# A minibinder against a Spiruromorpha ferroxidase

Target, a ferroxidase from Spiruromorpha: MLRRRLFTALVNMRPFLKERHLSSELSEDEYEKLANETLNKLADYLDSFPDRFSCDRDYDVNSSMGVVTAKIGRKAGTYVINKQTPNRQIWLSSPLSGPKRFDLVDQKWICTRDNISLDILLNNEFRKIFETEKIDFSICL

Starting minibinder: GDEDIKRYVEAVIELAKENGYDVSNLDPVVLEQAARHGLEDDDGLVMFFMLLPQLLGTEPENVPEEVIERIDDLLEEVAEAQ

Backbone model:
Amino acid sequence: MLRRRLFTALVNMRPFLKERHLSSELSEDEYEKLANETLNKLADYLDSFPDRFSCDRDYDVNSSMGVVTAKIGRKAGTYVINKQTPNRQIWLSSPLSGPKRFDLVDQKWICTRDNISLDILLNNEFRKIFETEKIDFSICL
Amino acid sequence: GDEDIKRYVEAVIELAKENGYDVSNLDPVVLEQAARHGLEDDDGLVMFFMLLPQLLGTEPENVPEEVIERIDDLLEEVAEAQ
């Protein structure tokens, strides 16, 4: 099955991919600073939502190990946003739109497949979930 | 379906414990969603196998190959049952 071969190849190629610098214009240190700032601001913004909006009682935001987890509720699901240092990317697991990968382009996190920025994607999805136009992820992305 | 994925994630967490990893950052809900994406999408598959070592506090290359192969075999069993 292609999945097993893909996983094995990726694990064996991680040091090699790091050397190739698929997003080679950023040093690891520059990427880490920008990615950490992004994740910290994102987690803080999401953590403010219960004070501003009606949230499910199970609403919870956690940040650990370079991973931000936002449990929105039983219906809306869980958002996972994490840094991926070898690729100089931020990865998103959206319960609505599935897995996405973002490159840093001109100070914006841009989806590799459709060129939608992370703030626009999250605005569209969260504004639908919370039924409000008052959510704006551009303040942290 | 969903019950197969839940059992898979429980097995992965137990395997990590058996191999001496700190599993306190392994949220079953997060792993279930990542595994579900991995069954449906190649980007999701990459995401799952890169996220797990990150949450264990280790590098992917430091996880013994036999552990990786067991995790992959279990996921393929879930895929075949779908």
């Amino acid at each position: 099955m292609l999945r097993r071969r893909l996983f094995t190849a990726l694990v064996n190629m991680r040091p090699f991919l790091k050397e190739r610098h698929l997003s080679s214009e950023l040093s690891e240190d520059e990427y880490e600073k920008l990615a950490n700032e992004t994740l910290n601001k994102l987690a803080d913004y999401l953590d403010s939502f219960p004070d501003r909006f009606s949230c499910d009682r199970d609403y919870d935001v956690n940040s650990s190990m370079g991973v931000v987890t936002a449990k929105i509720g039983r219906k809306a699901g869980t958002y996972v946003i994490n840094k991926q240092t070898p690729n100089r990317q931020i990865w998103l697991s959206s319960p609505l739109s599935g897995p996405k990968r973002f490159d840093l382009v001109d100070q914006k996190w841009i989806c590799t497949r459709d060129n939608i920025s992370l703030d626009i994607l999250l605005n569209n999805e969260f504004r639908k979930i919370f039924e409000t136009e008052k959510i704006d992820f551009s303040i942290c992305l | 379906g969903d019950e197969d994925i839940k059992r898979y994630v429980e097995a992965v967490i137990e395997l990590a414990k058996e191999n001496g990893y700190d599993v306190s950052n392994l949220d079953p809900v997060v792993l279930e969603q990542a595994a579900r994406h991995g069954l449906e999408d190649d980007d999701g598959l990459v995401m799952f196998f890169m996220l797990l070592p990150q949450l264990l506090g280790t590098e992917p290359e430091n996880v013994p190959e036999e552990v990786i192969e067991r995790i992959d075999d279990l996921l393929e069993e879930v895929a075949e049952a779908q």

Every structure here was modeled, and every verdict on binding is a prediction drawn from those models, not a measurement.

## Binder glycines and loops

The starting design served as the first template, the best design so far against which each mutant was compared. Together, p.Gly38Ala and p.Gly44Ala were predicted to be deleterious and were not kept. Both glycines had made little or no contact, whereas Ala38 formed a backbone hydrogen bond to target Arg5 and Ala44 rested against target Pro99. Farther along helix 3, however, binder Leu55 lost its hold on target Val67.

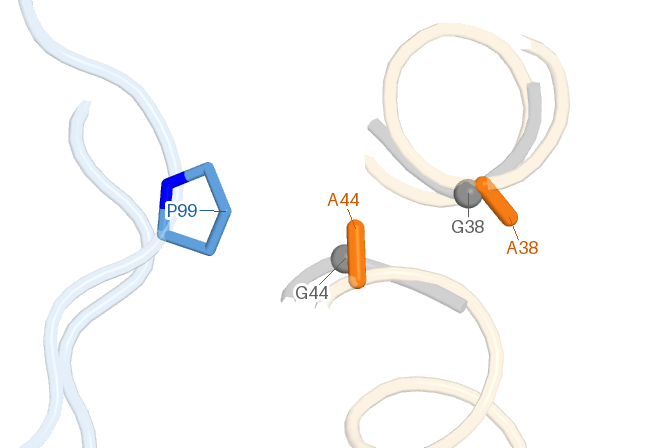
The changes p.Gly38Ala and p.Gly44Ala near target Pro99, with old side chains in gray, new ones in orange and the target in blue. The close-ups each come from a single predicted structure, whose polar contacts are dashed; the text follows the consensus of the predictions, so the two can differ.

The mutant carrying p.Asn25Trp, p.Phe49Trp and p.Pro60Val ranked lower than the template. Trp25 still lay against target Met65 but lacked the hydrogen bond from Asn25 to target Ser64. Trp49 reached target Leu10, and Val60 only grazed the surface. The lost polar contact may have outweighed the added packing, although no change was tested alone.

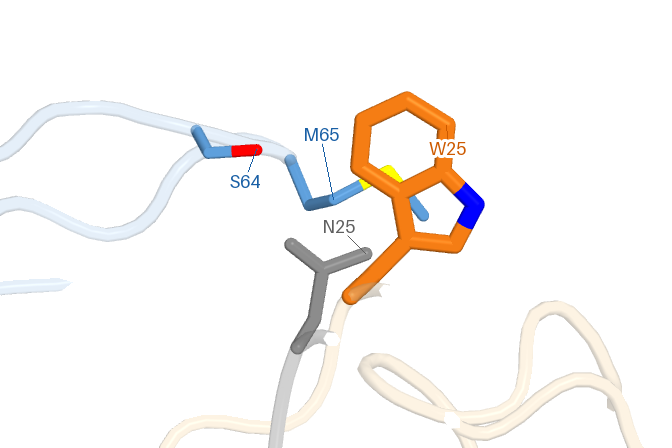
The change p.Asn25Trp beside target Ser64 and Met65.

With p.Pro60Asp, predicted affinity was lower. Neither residue made a lasting contact with the target, yet binder Asn25 parted from target Ser64 and Met65, and binder Val30 from target Thr69. Proline restricts the backbone, so an indirect effect through the shape of the loop is plausible.

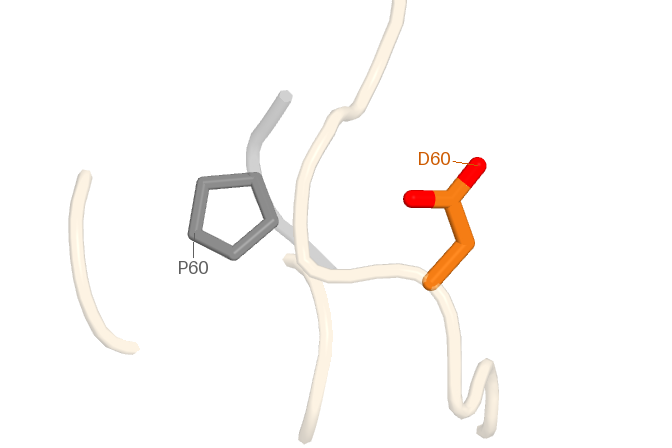
The change p.Pro60Asp, with the old binder laid onto the new pose and no target residue near enough to draw.

## The target strand around Trp91 and Ser93

The change p.Met47Phe was predicted to be beneficial, and this mutant became the template. Met47, in binder helix 3, had lain across target Trp91, Ser93 and Pro99. Phenylalanine kept those partners and added target Leu92. A broad, rigid ring probably covered this largely nonpolar patch better than a flexible chain could.

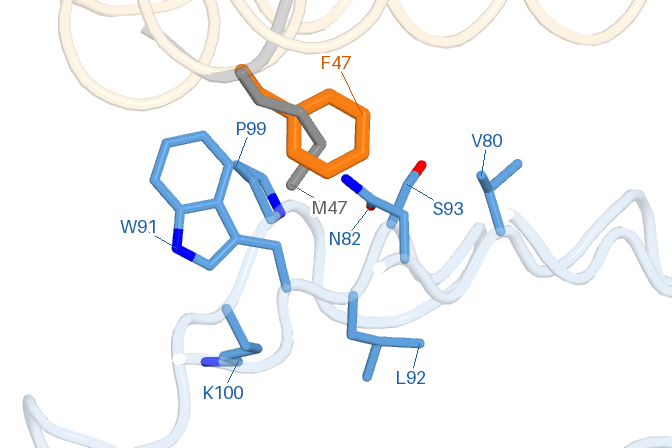
The change p.Met47Phe among target Val80, Asn82, Trp91, Leu92, Ser93, Pro99 and Lys100.

In helix 2, p.His37Met was computed to be unfavorable, so histidine stayed. Both side chains met target Gly98 and Pro99, but histidine hydrogen-bonded to target Ser93, where methionine merely touched it. The serine hydroxyl may have been left without a polar partner. Binder Phe47 also slipped off target Pro99.

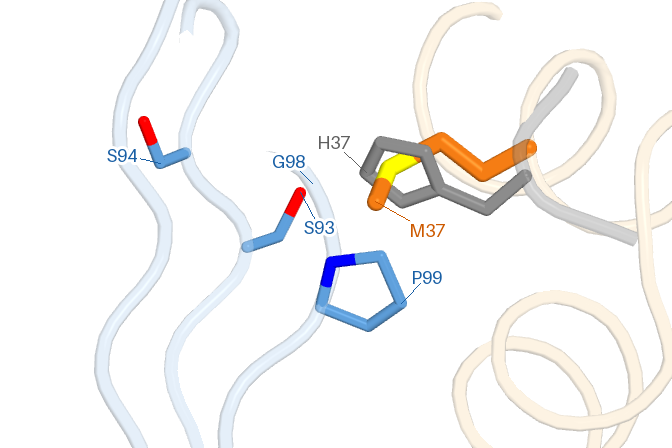
The change p.His37Met with target Ser93, Ser94, Gly98 and Pro99.

A mutant combining p.Gln33Val and p.Glu65Met was predicted to bind far worse and could not be placed reliably on the target. In the template, Gln33 had hydrogen-bonded to target Ser93 and the backbone of target Thr78, while Glu65 lay against target Leu2. A valine side chain cannot make such bonds, which offers a likely explanation, though the share of Met65 remained unknown.

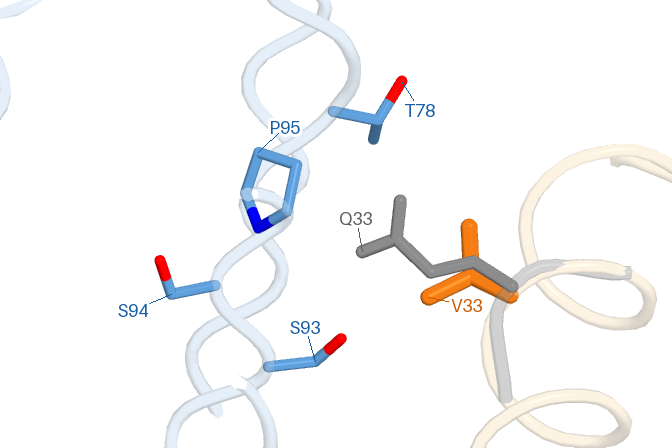
The change p.Gln33Val, laid onto the earlier pose, with target Thr78, Ser93, Ser94 and Pro95.

## Binder helix 3 near target Pro99 and Arg101

The changes p.Asp43Glu, p.Gly44Ala and p.Glu69Asp together ranked higher, and all were carried into the template. Asp43 had formed salt bridges with target Arg101 and Arg113. The longer Glu43 kept the Arg101 bridge and also leaned on target Met13 and Pro99, while binder Asp42 and Val46 gained contact with target Ala9 and Leu10, respectively. Ala44 only brushed Pro99, and Asp69 gave up the contacts of Glu69 with target Leu2. The extra reach at position 43 was a plausible source of the gain, but it was not isolated.

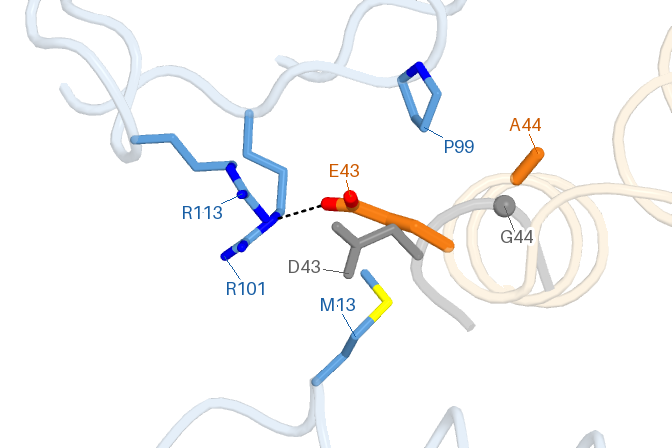
The changes p.Asp43Glu and p.Gly44Ala with target Met13, Pro99, Arg101 and Arg113.

Predicted affinity was much lower after p.Ala44Met. Methionine settled against target Pro99, which alanine had only skimmed, but binder Glu43 lost its packing with target Met13 and Pro99, and binder Phe47 left target Leu92. The larger side chain appeared to gain its contact by displacing its neighbors.

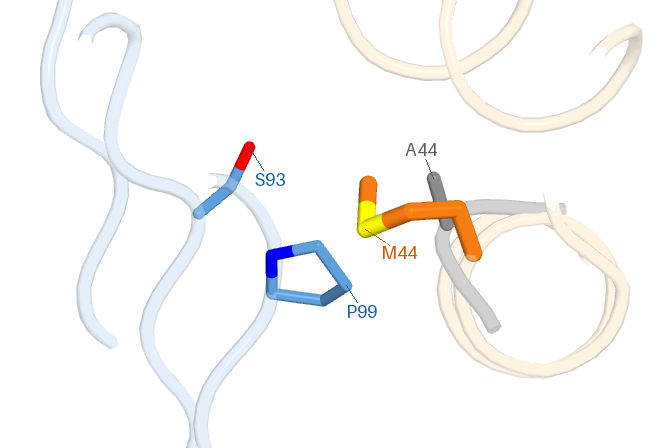
The change p.Ala44Met beside target Ser93 and Pro99.

The combination of p.Phe47Tyr, p.Phe49Lys and p.Met50Asn was predicted to be strongly deleterious, and no trustworthy model of the complex emerged. Phe47 had been seated among target Trp91, Leu92, Pro99, Lys100 and Arg101, with Phe49 on target Leu6 and Met50 on Trp91. Each change put a polar group in place of nonpolar surface, probably making this face of helix 3 costlier to bury.

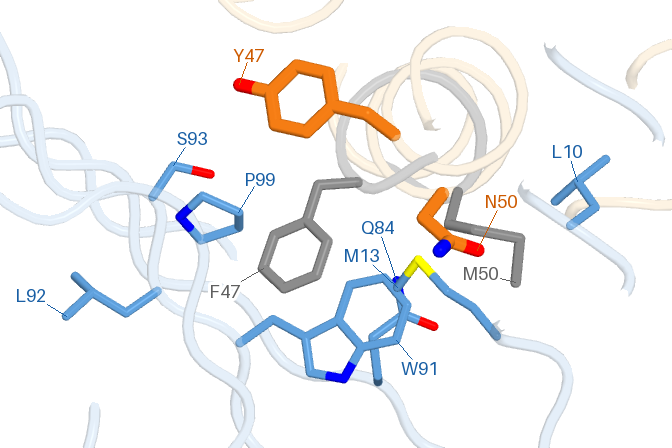
The changes p.Phe47Tyr and p.Met50Asn, laid onto the earlier pose, with target Leu10, Met13, Gln84, Trp91, Leu92, Ser93 and Pro99.

## The target's amino terminus and strand face

In helix 4, p.Ala79Glu with p.Glu80Ala ranked far lower. Neither original residue had engaged the target. Glu79 formed a salt bridge with target Arg5 and Ala80 remained free, but binder Phe47 moved toward target Val80 and away from target Pro99, Lys100 and Arg101. The new ion pair apparently did not compensate, and the contacts did not reveal why the ring moved.

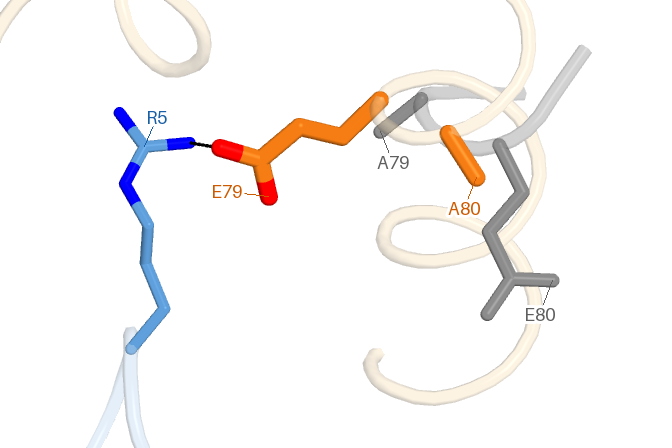
The changes p.Ala79Glu and p.Glu80Ala near target Arg5.

The mutant bearing p.Gln33His, p.Leu45Asp and p.Phe47Val was computed to be highly unfavorable. The binder shifted, and His33 left target Thr78 for a new site, with hydrogen bonds to target Asn82 and Ser93. Asp45 lost the contacts of leucine with target Arg5 and Leu6, and Val47 retained only target Trp91. The links from binder Asn25 to target Ser64 and from binder Asp27 to target Lys71 also broke. One well-connected residue seemed unable to repay losses spread across the interface.

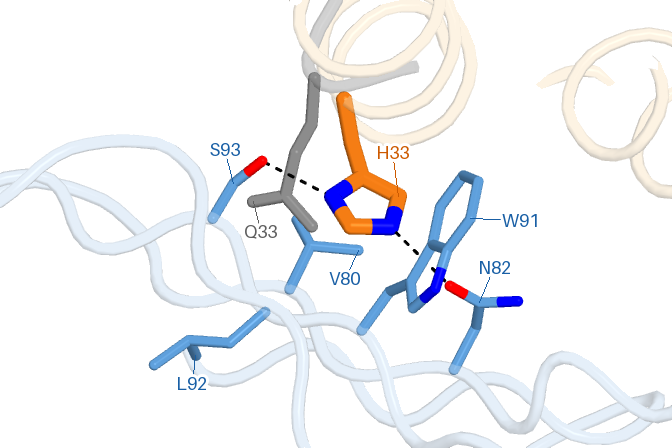
The change p.Gln33His, with the old binder laid onto the new pose, among target Val80, Asn82, Trp91, Leu92 and Ser93.

With p.Phe49Trp, p.Gln54Asp and p.Asp72Ser, the design was predicted to bind much worse, and its position on the target was uncertain. Phe49 and Asp72 had both touched target Leu6. Gln54 had lain on target Val67 and hydrogen-bonded to target Asn82 and the Met65 backbone. Aspartate is shorter and lacks the amide donor, so it probably could not fill that role, although the other changes may have contributed.

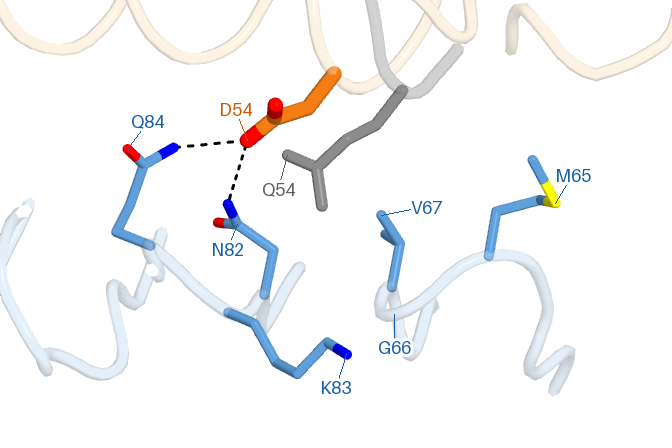
The change p.Gln54Asp with target Met65, Gly66, Val67, Asn82, Lys83 and Gln84.

On its own, p.Asp72Glu ranked far below the template. Glu72 preserved the contact with target Leu6 and added a salt bridge to target Arg3, while binder Glu43 lost target Met13 and binder Leu45 lost target Arg5. These modest differences did not explain so large a predicted penalty.

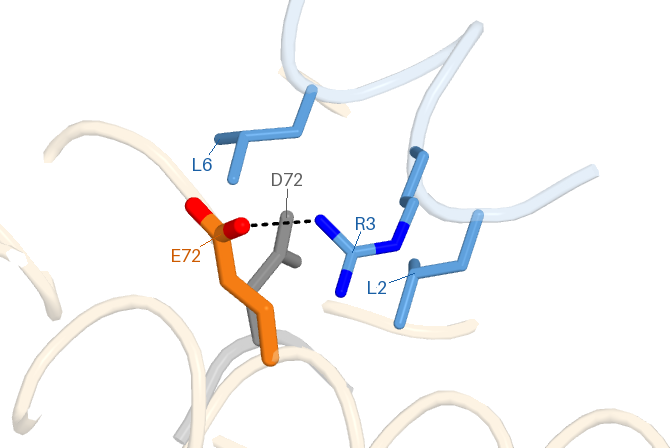
The change p.Asp72Glu beside target Leu2, Arg3 and Leu6.

The pair p.Glu43Met and p.Val46Leu was predicted to be markedly deleterious. Met43 touched target Arg101 but could not pair with its charge as glutamate had. Leu46 kept target Leu10 and exchanged target Ala9 and Met13 for Trp91, while binder Phe47 came away from target Leu92 and Pro99. Both the missing charge and crowding beside the ring could have mattered.

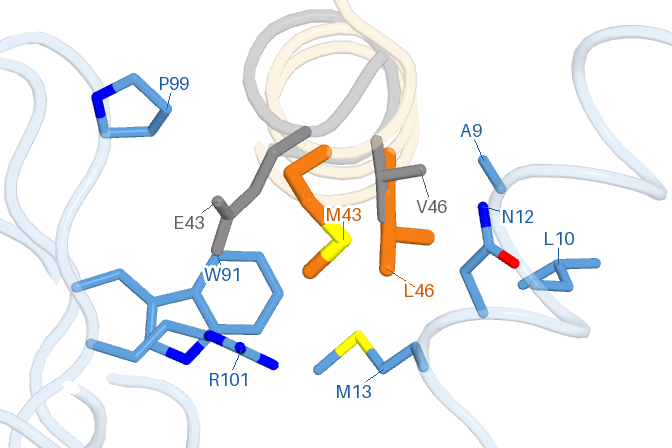
The changes p.Glu43Met and p.Val46Leu with target Ala9, Leu10, Asn12, Met13, Trp91, Pro99 and Arg101.

Introducing p.Leu51Arg and p.Asp69Ala lowered predicted affinity. Arg51 kept the contacts of leucine with target Val67 and Asn82, reached target Val80, and hydrogen-bonded to target Asn82 and Ser93. Position 69 was unengaged before and after. The cost of burying a charge may have exceeded the value of the new bonds, and binder Asp42 and Glu43 also lost packing against the target helix.

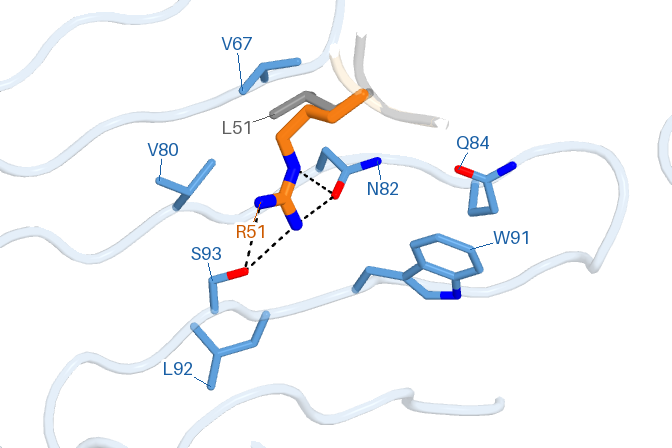
The change p.Leu51Arg among target Val67, Val80, Asn82, Gln84, Trp91, Leu92 and Ser93.

## Binder helix 2 and the rim

The mutant with p.Val29Glu and p.Ala34Gln was predicted to bind better and became the template. Val29 had scarcely reached target Thr78, whereas Glu29 formed a salt bridge with target Lys71. Ala34 had no partner, whereas Gln34 hydrogen-bonded to target Ser93 and covered target Val80, as binder Val30 moved from Val80 to target Thr69. Both longer side chains found complementary groups, and either or both could have produced the gain.

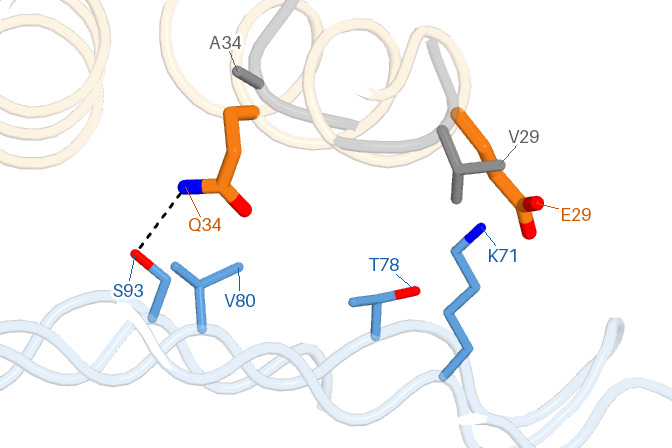
The changes p.Val29Glu and p.Ala34Gln with target Lys71, Thr78, Val80 and Ser93.

Together, p.Leu39Phe and p.Phe49Trp were computed to be unfavorable. Phe39 lost the backbone hydrogen bond that Leu39 had made to target Arg5. Trp49 added target Leu10 to the existing Leu6 contact, but binder Asp72 left Leu6 and binder Gln54 lost its bond to the backbone of target Lys83. Trp49 had again appeared in a lower-ranked mutant, though never alone.

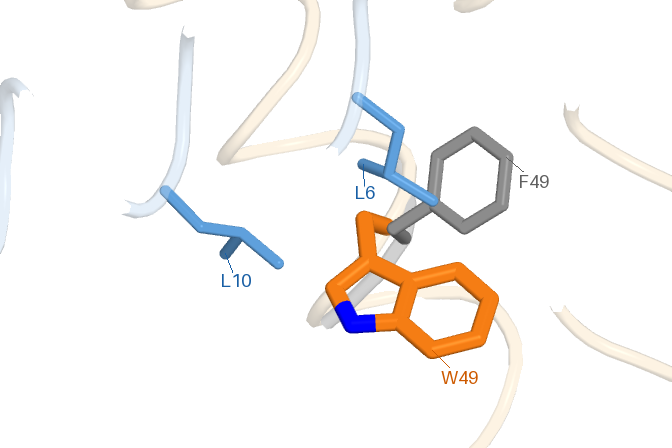
The change p.Phe49Trp beside target Leu6 and Leu10.

The pairing of p.Asp41Ser and p.Ala79Glu was predicted to be neutral and was not adopted. Ser41, like aspartate, only skirted target Arg5 and Pro99. Unlike alanine, Glu79 engaged the target, bridging to its Arg3 and Arg5, but such pairs may be worth little when water competes for them. The result suggested that the earlier penalty with Glu79 depended on Ala80 or on the template of the time.

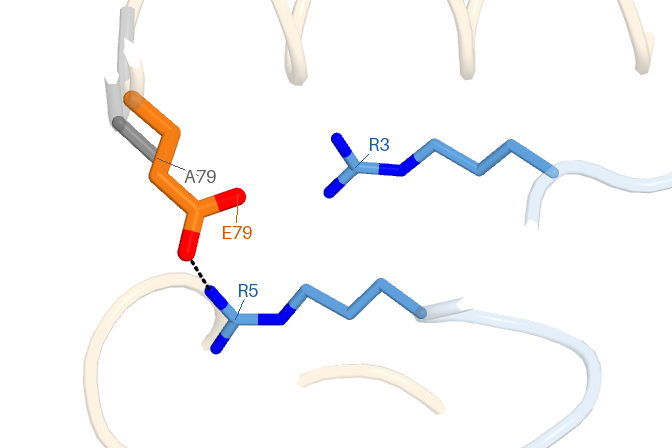
The change p.Ala79Glu near target Arg3 and Arg5.

After p.Asp22Asn and p.Asp69Glu, predicted affinity was essentially unchanged, and the template stood. Position 22 had no lasting target contact in either form. Asp69 had formed a salt bridge with target Arg4 in this template, and Glu69 did not, which suggested that the bridge contributed little.

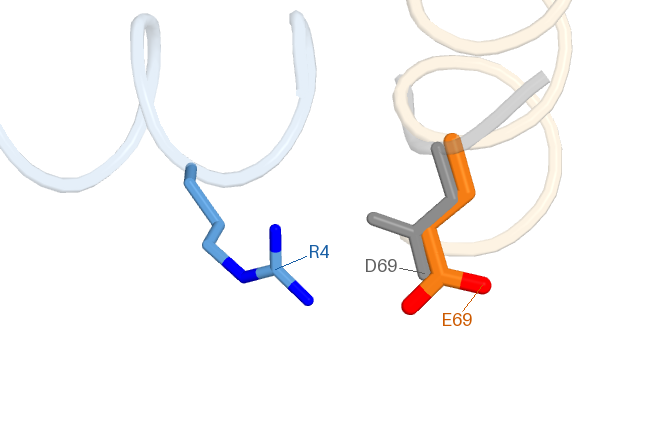
The change p.Asp69Glu near target Arg4.

## The whole interface

The best design carried p.Val29Glu, p.Ala34Gln, p.Asp43Glu, p.Gly44Ala, p.Met47Phe and p.Glu69Asp. It was predicted to bind far better than the starting design, and its interface was modeled with confidence.

Final minibinder: GDEDIKRYVEAVIELAKENGYDVSNLDPEVLEQQARHGLEDDEALVFFFMLLPQLLGTEPENVPEEVIDRIDDLLEEVAEAQ

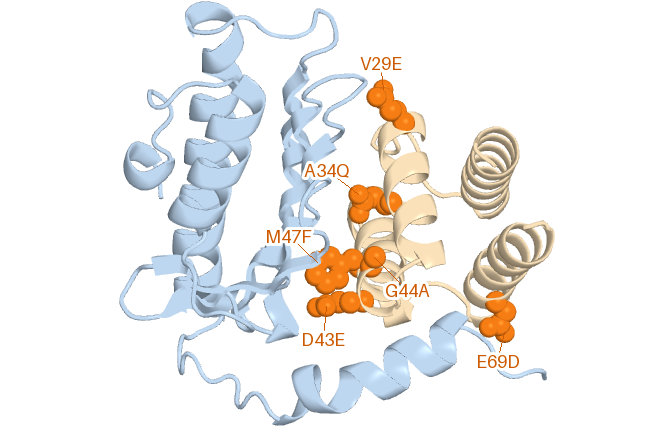
The final complex, with the target in pale blue, the binder in pale orange and side chains that differ from the start as orange spheres.

The predictions favored a nonpolar center on binder helix 3, built around phenylalanine at 47 against target Trp91, Leu92 and Pro99. This was the only gain traced to a single change. Around it, binder Leu45, Val46 and Phe49 met the target's amino-terminal helix, Met50 met target Trp91, and Leu51 and Leu55 covered target Val67. A small residue was preferred at 44.

Beside that center, the predictions favored polar side chains long enough to reach a matching partner: glutamate at 43 for target Arg101 and Arg113, acids at 27 and 29 for target Lys71, and glutamine at 34 for target Ser93. The best design also kept histidine at 37 and amides at 25, 33 and 54, which bonded to target Ser64, the Thr78 backbone and Asn82, respectively. Most of these preferences were inferred from grouped changes.

The predictions argued against bulk at 44, a longer acid at 72, replacement of binder Pro60, and combinations that put charge on the nonpolar face or removed established hydrogen bonds. Extra salt bridges from helix 4 to the target's amino-terminal arginines brought no predicted gain, and new contacts were generally unrewarded when they came at the expense of packing around binder positions 43 and 47.